# A Minibinder Along the Strand Edge of a Beta-Propeller Protein

A tryptophan, with its broad indole ring, marks one end of the binding site on a PQQ-binding-like beta-propeller repeat protein from Deinococcus. A 66-residue minibinder is modelled against this site. All structures and binding outcomes described here are computed predictions, not measurements.

Target sequence: MAVLAGWGGEVRALRLSDGEDLWTHRLGGRVTASPVISAGLVFLASEEGQLCALDLRTGQSRWTHREAAGVQATPLAADGTLYVAFMNGVLRAYRVLGRSSGPQSGS

Starting binder: MLRVRLKSISVRPKKTKKGGLTMEEVLAELRKHLPPGHFEQFKEVLLKNVPSPYFSLTIKEREIEQ

The predicted pose of the binder on its target:
Amino acid sequence: MAVLAGWGGEVRALRLSDGEDLWTHRLGGRVTASPVISAGLVFLASEEGQLCALDLRTGQSRWTHREAAGVQATPLAADGTLYVAFMNGVLRAYRVLGRSSGPQSGS
Amino acid sequence: MLRVRLKSISVRPKKTKKGGLTMEEVLAELRKHLPPGHFEQFKEVLLKNVPSPYFSLTIKEREIEQ
């Protein structure tokens, strides 16, 4: 699958085999940084400072954050951590701890 | 629900030297907290967008659940 983001704030996920849209999602601002896929999430940042993580399969927003300054550099992912550099000198590192589905050990 | 650990690193310009760091000192500290590729990217952001002779550096962590 490929994820594309346009300057109009529209995000599309495409199946690579036939180019068919799997889902679409709209951010509240221009997206110039490339989307980053990590840990089943699509991370996006807008020039207006909106950061979000979308579910890779459904495009539903799973997490959002708003910063006072925008992002122009592509976020980078390493070992389940996403690093986003904002133009105001703030860096945010997001580490996915997993889903909070509770223990299923039967104890 | 999705659990995420958030680490925030803030580099703010300071008008005075008191309690502040130079860009070189900020970069040395950032290198300890970031993978090399991420460090280079943030360095470029700081040099381009946050010009100052002195800086304050703040590092915070918290857990977010949504």

The binder's first strand pairs with the target backbone from Gly89 to Gly98. Its second helix covers target Leu76, Tyr83 and Leu91, and its second strand rests against target Trp63. Each mutant is compared with the reference, the best design up to that point.

## The paired strand and the helix beside it

The first mutant swaps binder Leu6 to Asp and Leu34 to Ala. Its predicted binding is worse than that of the starting reference. Leu6 lies against target Arg92 and Tyr94, and Leu34 against target Tyr83 and Leu91. Both swaps remove nonpolar surface, but the mutant cannot be placed reliably, and either could be responsible.

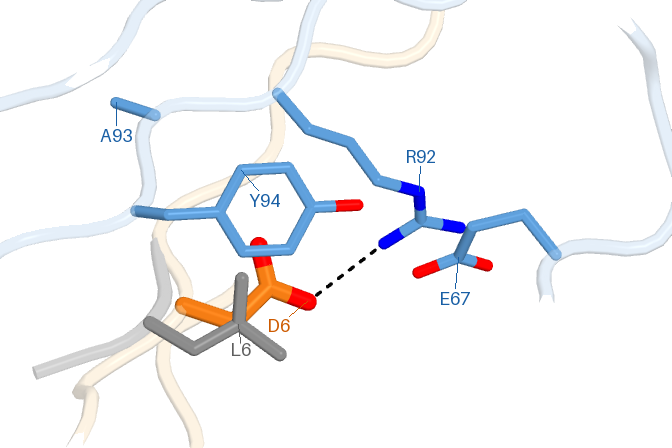
Binder Leu6 to Asp near target Arg92 and Tyr94, with the old side chain gray, the new one orange and target residues blue. The close-ups each come from a single predicted structure, whose polar contacts are dashed; the text counts only contacts that most of the models share.

Changing binder Leu34 to Pro and Leu46 to Asn is predicted to destabilize binding greatly. No dependable pose emerges. Proline may distort the loop that covers target Tyr83 and Leu91, while asparagine, a poor helix former, may unsettle the helix near target Gly89.

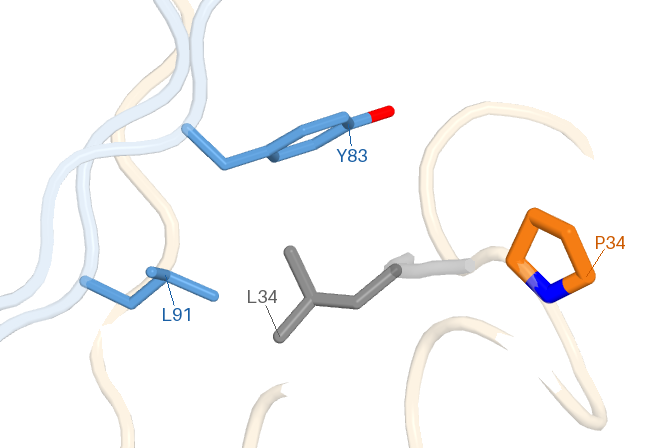
Binder Leu34 to Pro beside target Tyr83 and Leu91.

Modelling binder Leu46 to His alone suggests poorer binding. The leucine only grazes target Gly89, and the mutant's placement is uncertain, so contacts do not explain the loss. Leu46 may instead support the binder's own fold.

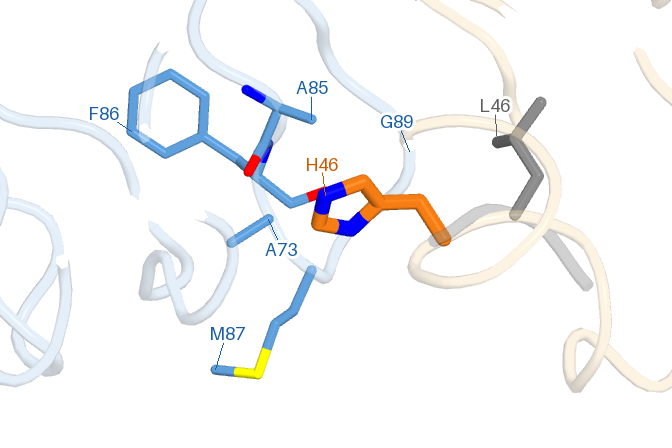
Binder Leu46 to His, overlaid on the reference pose near target Ala85, Met87 and Gly89.

With binder Leu6 to Glu and Glu63 to Val, predicted binding surpasses that of the reference, and both swaps are kept. Where leucine offers only packing, Glu6 forms a salt bridge with target Arg92 and a hydrogen bond to target Tyr94, still lying against that residue. Val63 touches target Leu97 as the glutamate does, but with a better-matched nonpolar surface. Either swap could supply the gain.

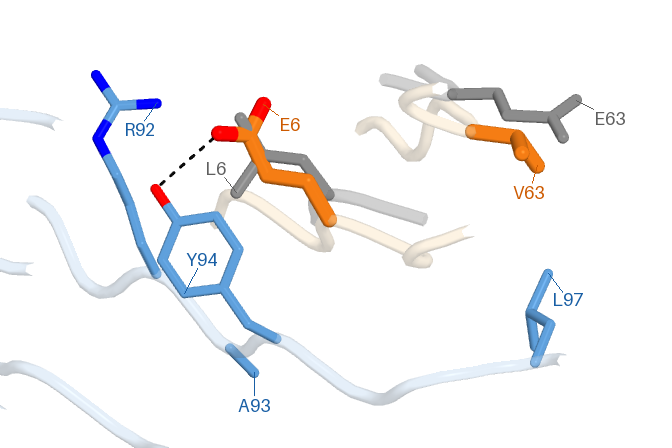
Binder Leu6 to Glu and Glu63 to Val, with target Arg92, Tyr94 and Leu97.

## The aromatic patch and the strand edge

After binder Val4 to Leu, computed binding is better, and this mutant becomes the reference. Valine contacts target Tyr94, whereas leucine reaches target Trp63 and Val96. The longer side chain probably fills this hydrophobic patch more fully. The backbone of binder Met1 also gains a hydrogen bond to target Ser100.

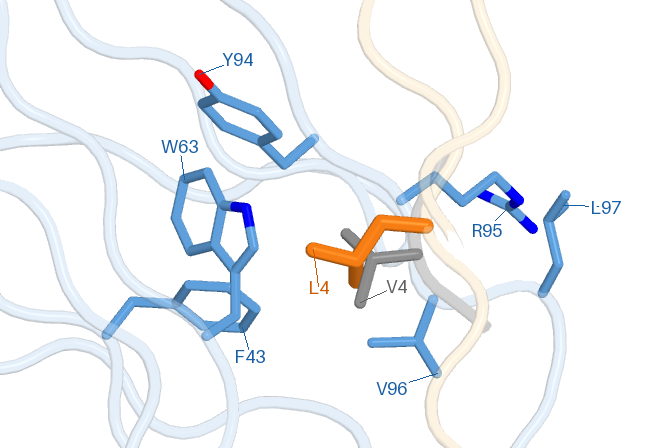
Binder Val4 to Leu among target Phe43, Trp63, Tyr94 and Val96.

For binder Glu6 to Ala, Val11 to Ala and Ile64 to Phe, the prediction is a large destabilization of binding. Ala6 still touches target Tyr94 but loses the hydrogen bond. Ala11 keeps the backbone bond to target Gly89, and Phe64 adds target His65 to the existing Trp63 contact. The missing bond or alanine's weak preference for strands may outweigh the added packing.

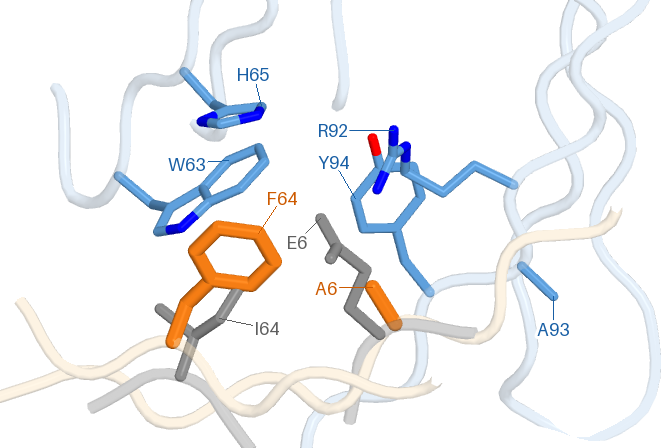
Binder Glu6 to Ala and Ile64 to Phe, with target Trp63, His65 and Tyr94.

Modelling binder Leu4 to Ile, Ser8 to Tyr and Val11 to Tyr suggests much poorer binding. Ile4, branched near the backbone like valine, contacts target Tyr94 instead of Trp63 and Val96. Tyr8 trades a hydrogen bond to target Arg92 for packing against Val90 and Arg92, while Tyr11 stays paired with target Gly89. Binder Gln41 also loses its hold on target Ala73 and Thr74. No one swap can be blamed.

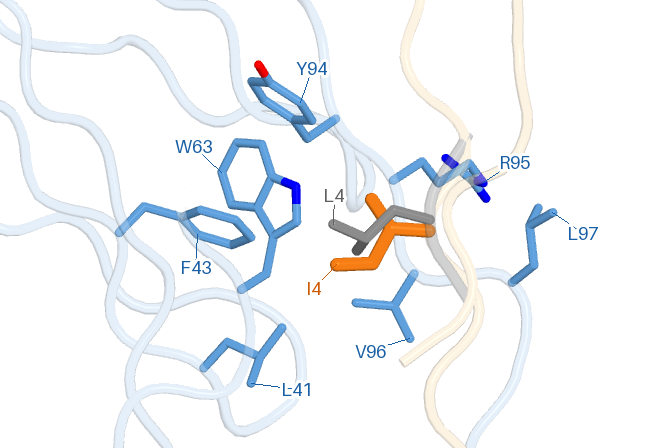
Binder Leu4 to Ile among target Trp63, Tyr94 and Val96.

With binder Ser10 to Asn, predicted binding trails the reference by a wide margin. Serine makes only glancing contact with target Gly89 and Val90, and the mutant has no trustworthy pose, so the cause is unclear. Asparagine may suit the paired strand's geometry less well.

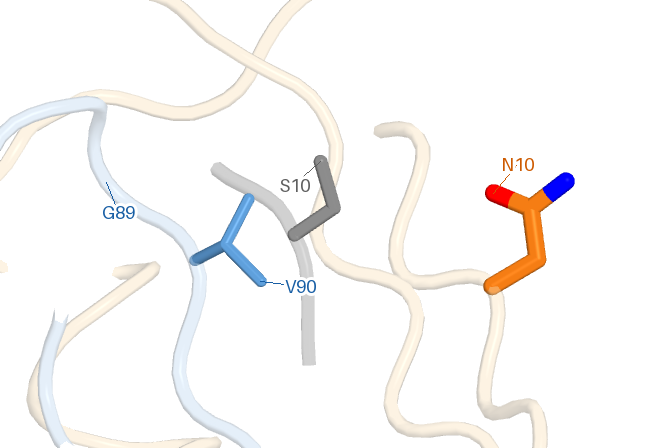
Binder Ser10 to Asn, overlaid on the reference pose beside target Gly89 and Val90.

After binder Met1 to Ser, Leu4 to Met and His38 to Pro, binding is predicted to be better, and all three swaps carry forward. Flexible, unbranched Met4 retains target Trp63 and Val96 while adding Phe43, Tyr94 and Arg95. The backbone of Ser1 gains a hydrogen bond to target Arg62. Pro38 gives up histidine's bond to the backbone of target Leu76 but stays against Leu76 and Tyr83. Fuller packing by Met4 is a plausible cause, though it is not tested alone.

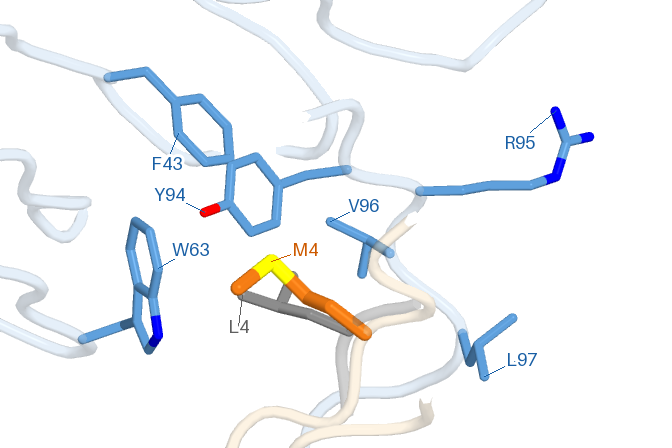
Binder Leu4 to Met among target Phe43, Trp63, Tyr94, Arg95 and Val96.

Changing binder Ser8 to Ala is predicted to be neutral, so serine stays. Simple packing replaces the hydrogen bond to target Arg92, which suggests that this bond contributes little.

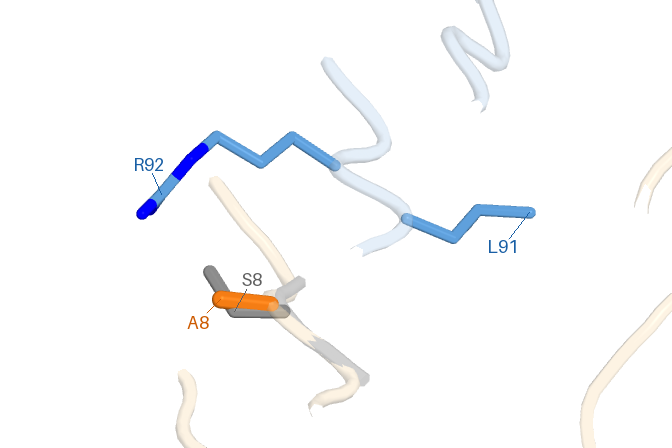
Binder Ser8 to Ala beside target Leu91 and Arg92.

## The helix face

Modelling binder Ser1 to Leu and Gln41 to Tyr suggests essentially unchanged binding, and the reference stands. Leu1 loses the bond to target Arg62. Tyr41 spreads across target Tyr83, Val84, Ala85 and Leu91, bonding to the backbone of Ala85 instead of Thr74. Binder Pro35 meanwhile leaves target Ala78 and Tyr83, so gains and losses may cancel.

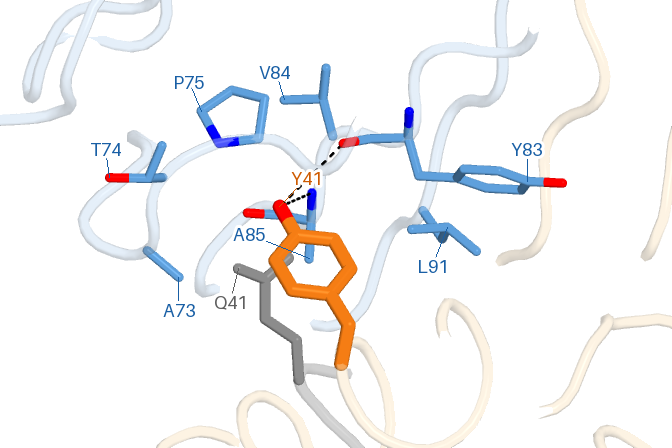
Binder Gln41 to Tyr near target Thr74, Tyr83, Ala85 and Leu91.

With binder Val45 to Tyr, computed binding resembles that of the reference, and valine stays. Tyrosine keeps the contact with target Met87, bonds to its backbone and reaches target Gln72. However, binder Leu46 and Asn49 lose touch with target Gly89 and Met87, respectively, perhaps offsetting the benefit.

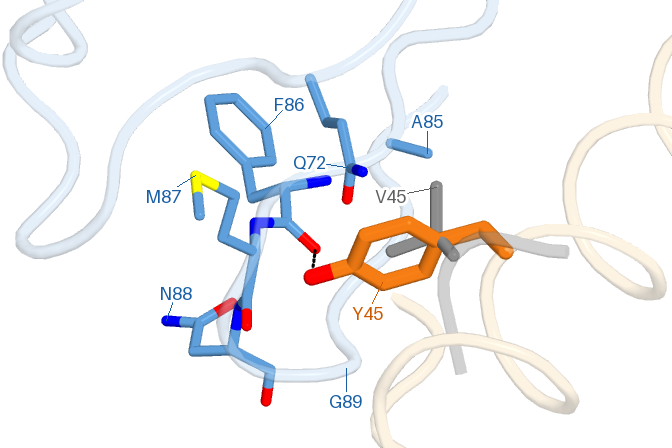
Binder Val45 to Tyr near target Gln72 and Met87.

After binder Gln41 to Trp, predicted binding is on par with the reference, and the swap is not kept. The indole preserves the bond to the backbone of target Thr74 and covers much the same surface as tyrosine. Binder Pro35 again leaves target Ala78 and Tyr83. Large rings here seem to redistribute packing without a net gain.

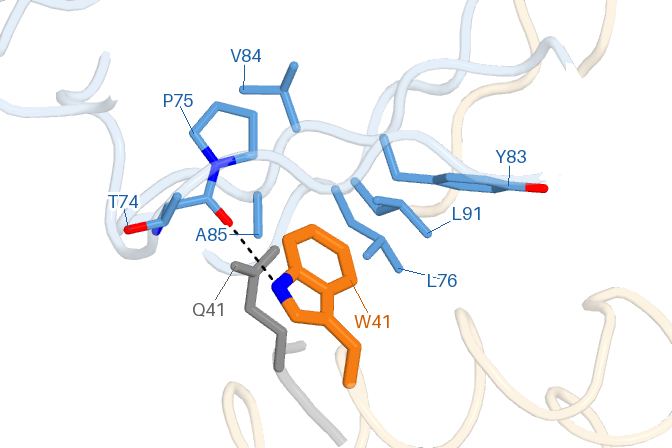
Binder Gln41 to Trp near target Thr74, Leu76, Tyr83 and Leu91.

## Side chains along the paired strand

For binder Glu6 to Arg and Ile64 to Glu, the computed verdict is strongly destabilizing for binding. Arg6 loses the hydrogen bond to target Tyr94 and brings positive charge close to target Arg92. Glu64 abandons isoleucine's packing against target Trp63 and Tyr94, and the pose shifts. Both repulsion and lost hydrophobic contact may contribute.

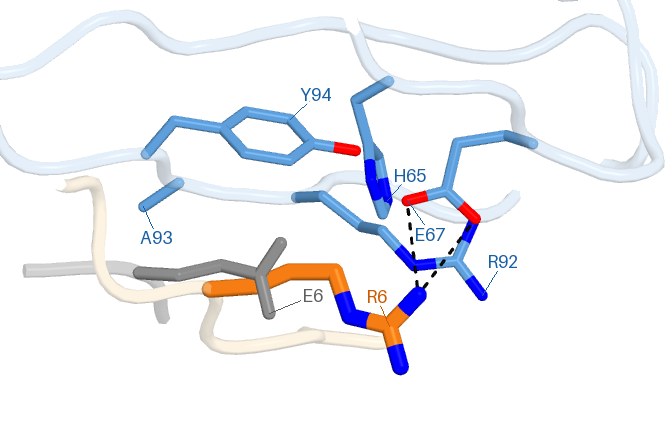
Binder Glu6 to Arg near target Glu67, Arg92 and Tyr94.

Modelling binder Ile9 to Met suggests far poorer binding. Isoleucine pairs with the backbone of target Leu91 and packs against that residue, while the mutant cannot be positioned with confidence. Branching near the backbone favors strands and may matter more here than reach.

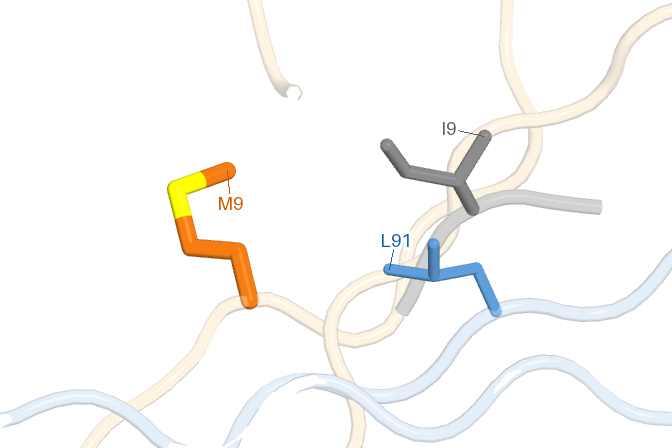
Binder Ile9 to Met, overlaid on the reference pose beside target Leu91.

With binder Leu2 to Gln, Glu6 to Asp and Phe42 to Leu, predicted binding falls far behind the reference. Gln2 exchanges broad packing, including target Leu41, Trp63 and Val96, for a bond to the backbone of target Gly98. The shorter Asp6 loses the bond to target Tyr94, and Leu42 keeps target Leu91 but loses Gly89 and Val90. The binder shifts, bringing its own Arg62 near target Arg92. The three swaps' effects cannot be separated.

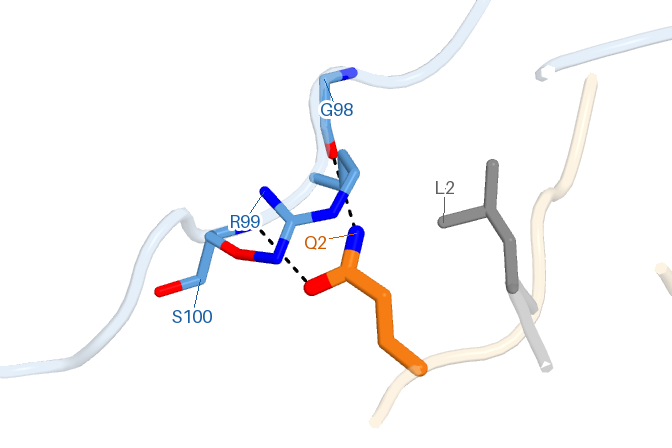
Binder Leu2 to Gln near target Gly98, Arg99 and Ser100, with the reference binder overlaid on the mutant's pose.

## The whole interface

The best design combines binder Met1 to Ser, Val4 to Met, Leu6 to Glu, His38 to Pro and Glu63 to Val. Its predicted binding is far better than that of the start, and its interface is modelled with moderate confidence.

Final binder: SLRMREKSISVRPKKTKKGGLTMEEVLAELRKHLPPGPFEQFKEVLLKNVPSPYFSLTIKERVIEQ

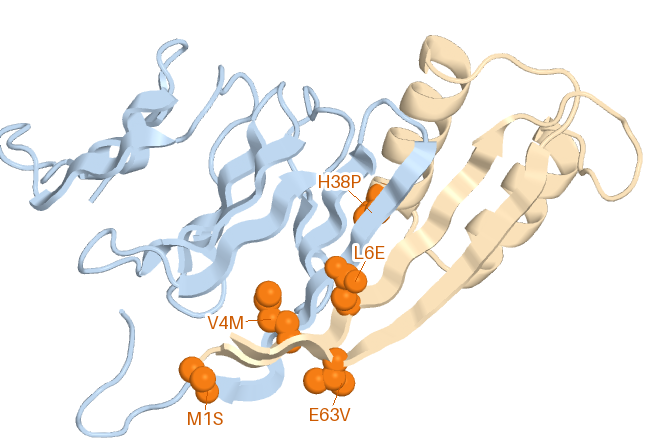
The final complex, with the target pale blue, the binder pale orange and side chains that differ from the start as orange spheres.

The predictions favor a binder strand paired along target Gly89 to Gly98, with a long hydrophobic side chain, leucine or methionine, at binder position 4 reaching target Trp63 and Val96. Single swaps also support keeping binder Ile9, Ser10 and Leu46. Combined swaps point, less certainly, to glutamate at position 6 beside target Arg92 and Tyr94, and to hydrophobic packing by binder Leu2, Leu34, Phe42 and Ile64.

Alanine at binder position 8 and aromatic rings at 41 or 45 are tolerated but bring no predicted advantage. The predictions disfavor methionine at 9, asparagine at 10 and histidine at 46. More tentatively, they argue against branching near the backbone at 4, a short or positive side chain at 6, and polar replacements at 2 and 64, which flank the target's tryptophan.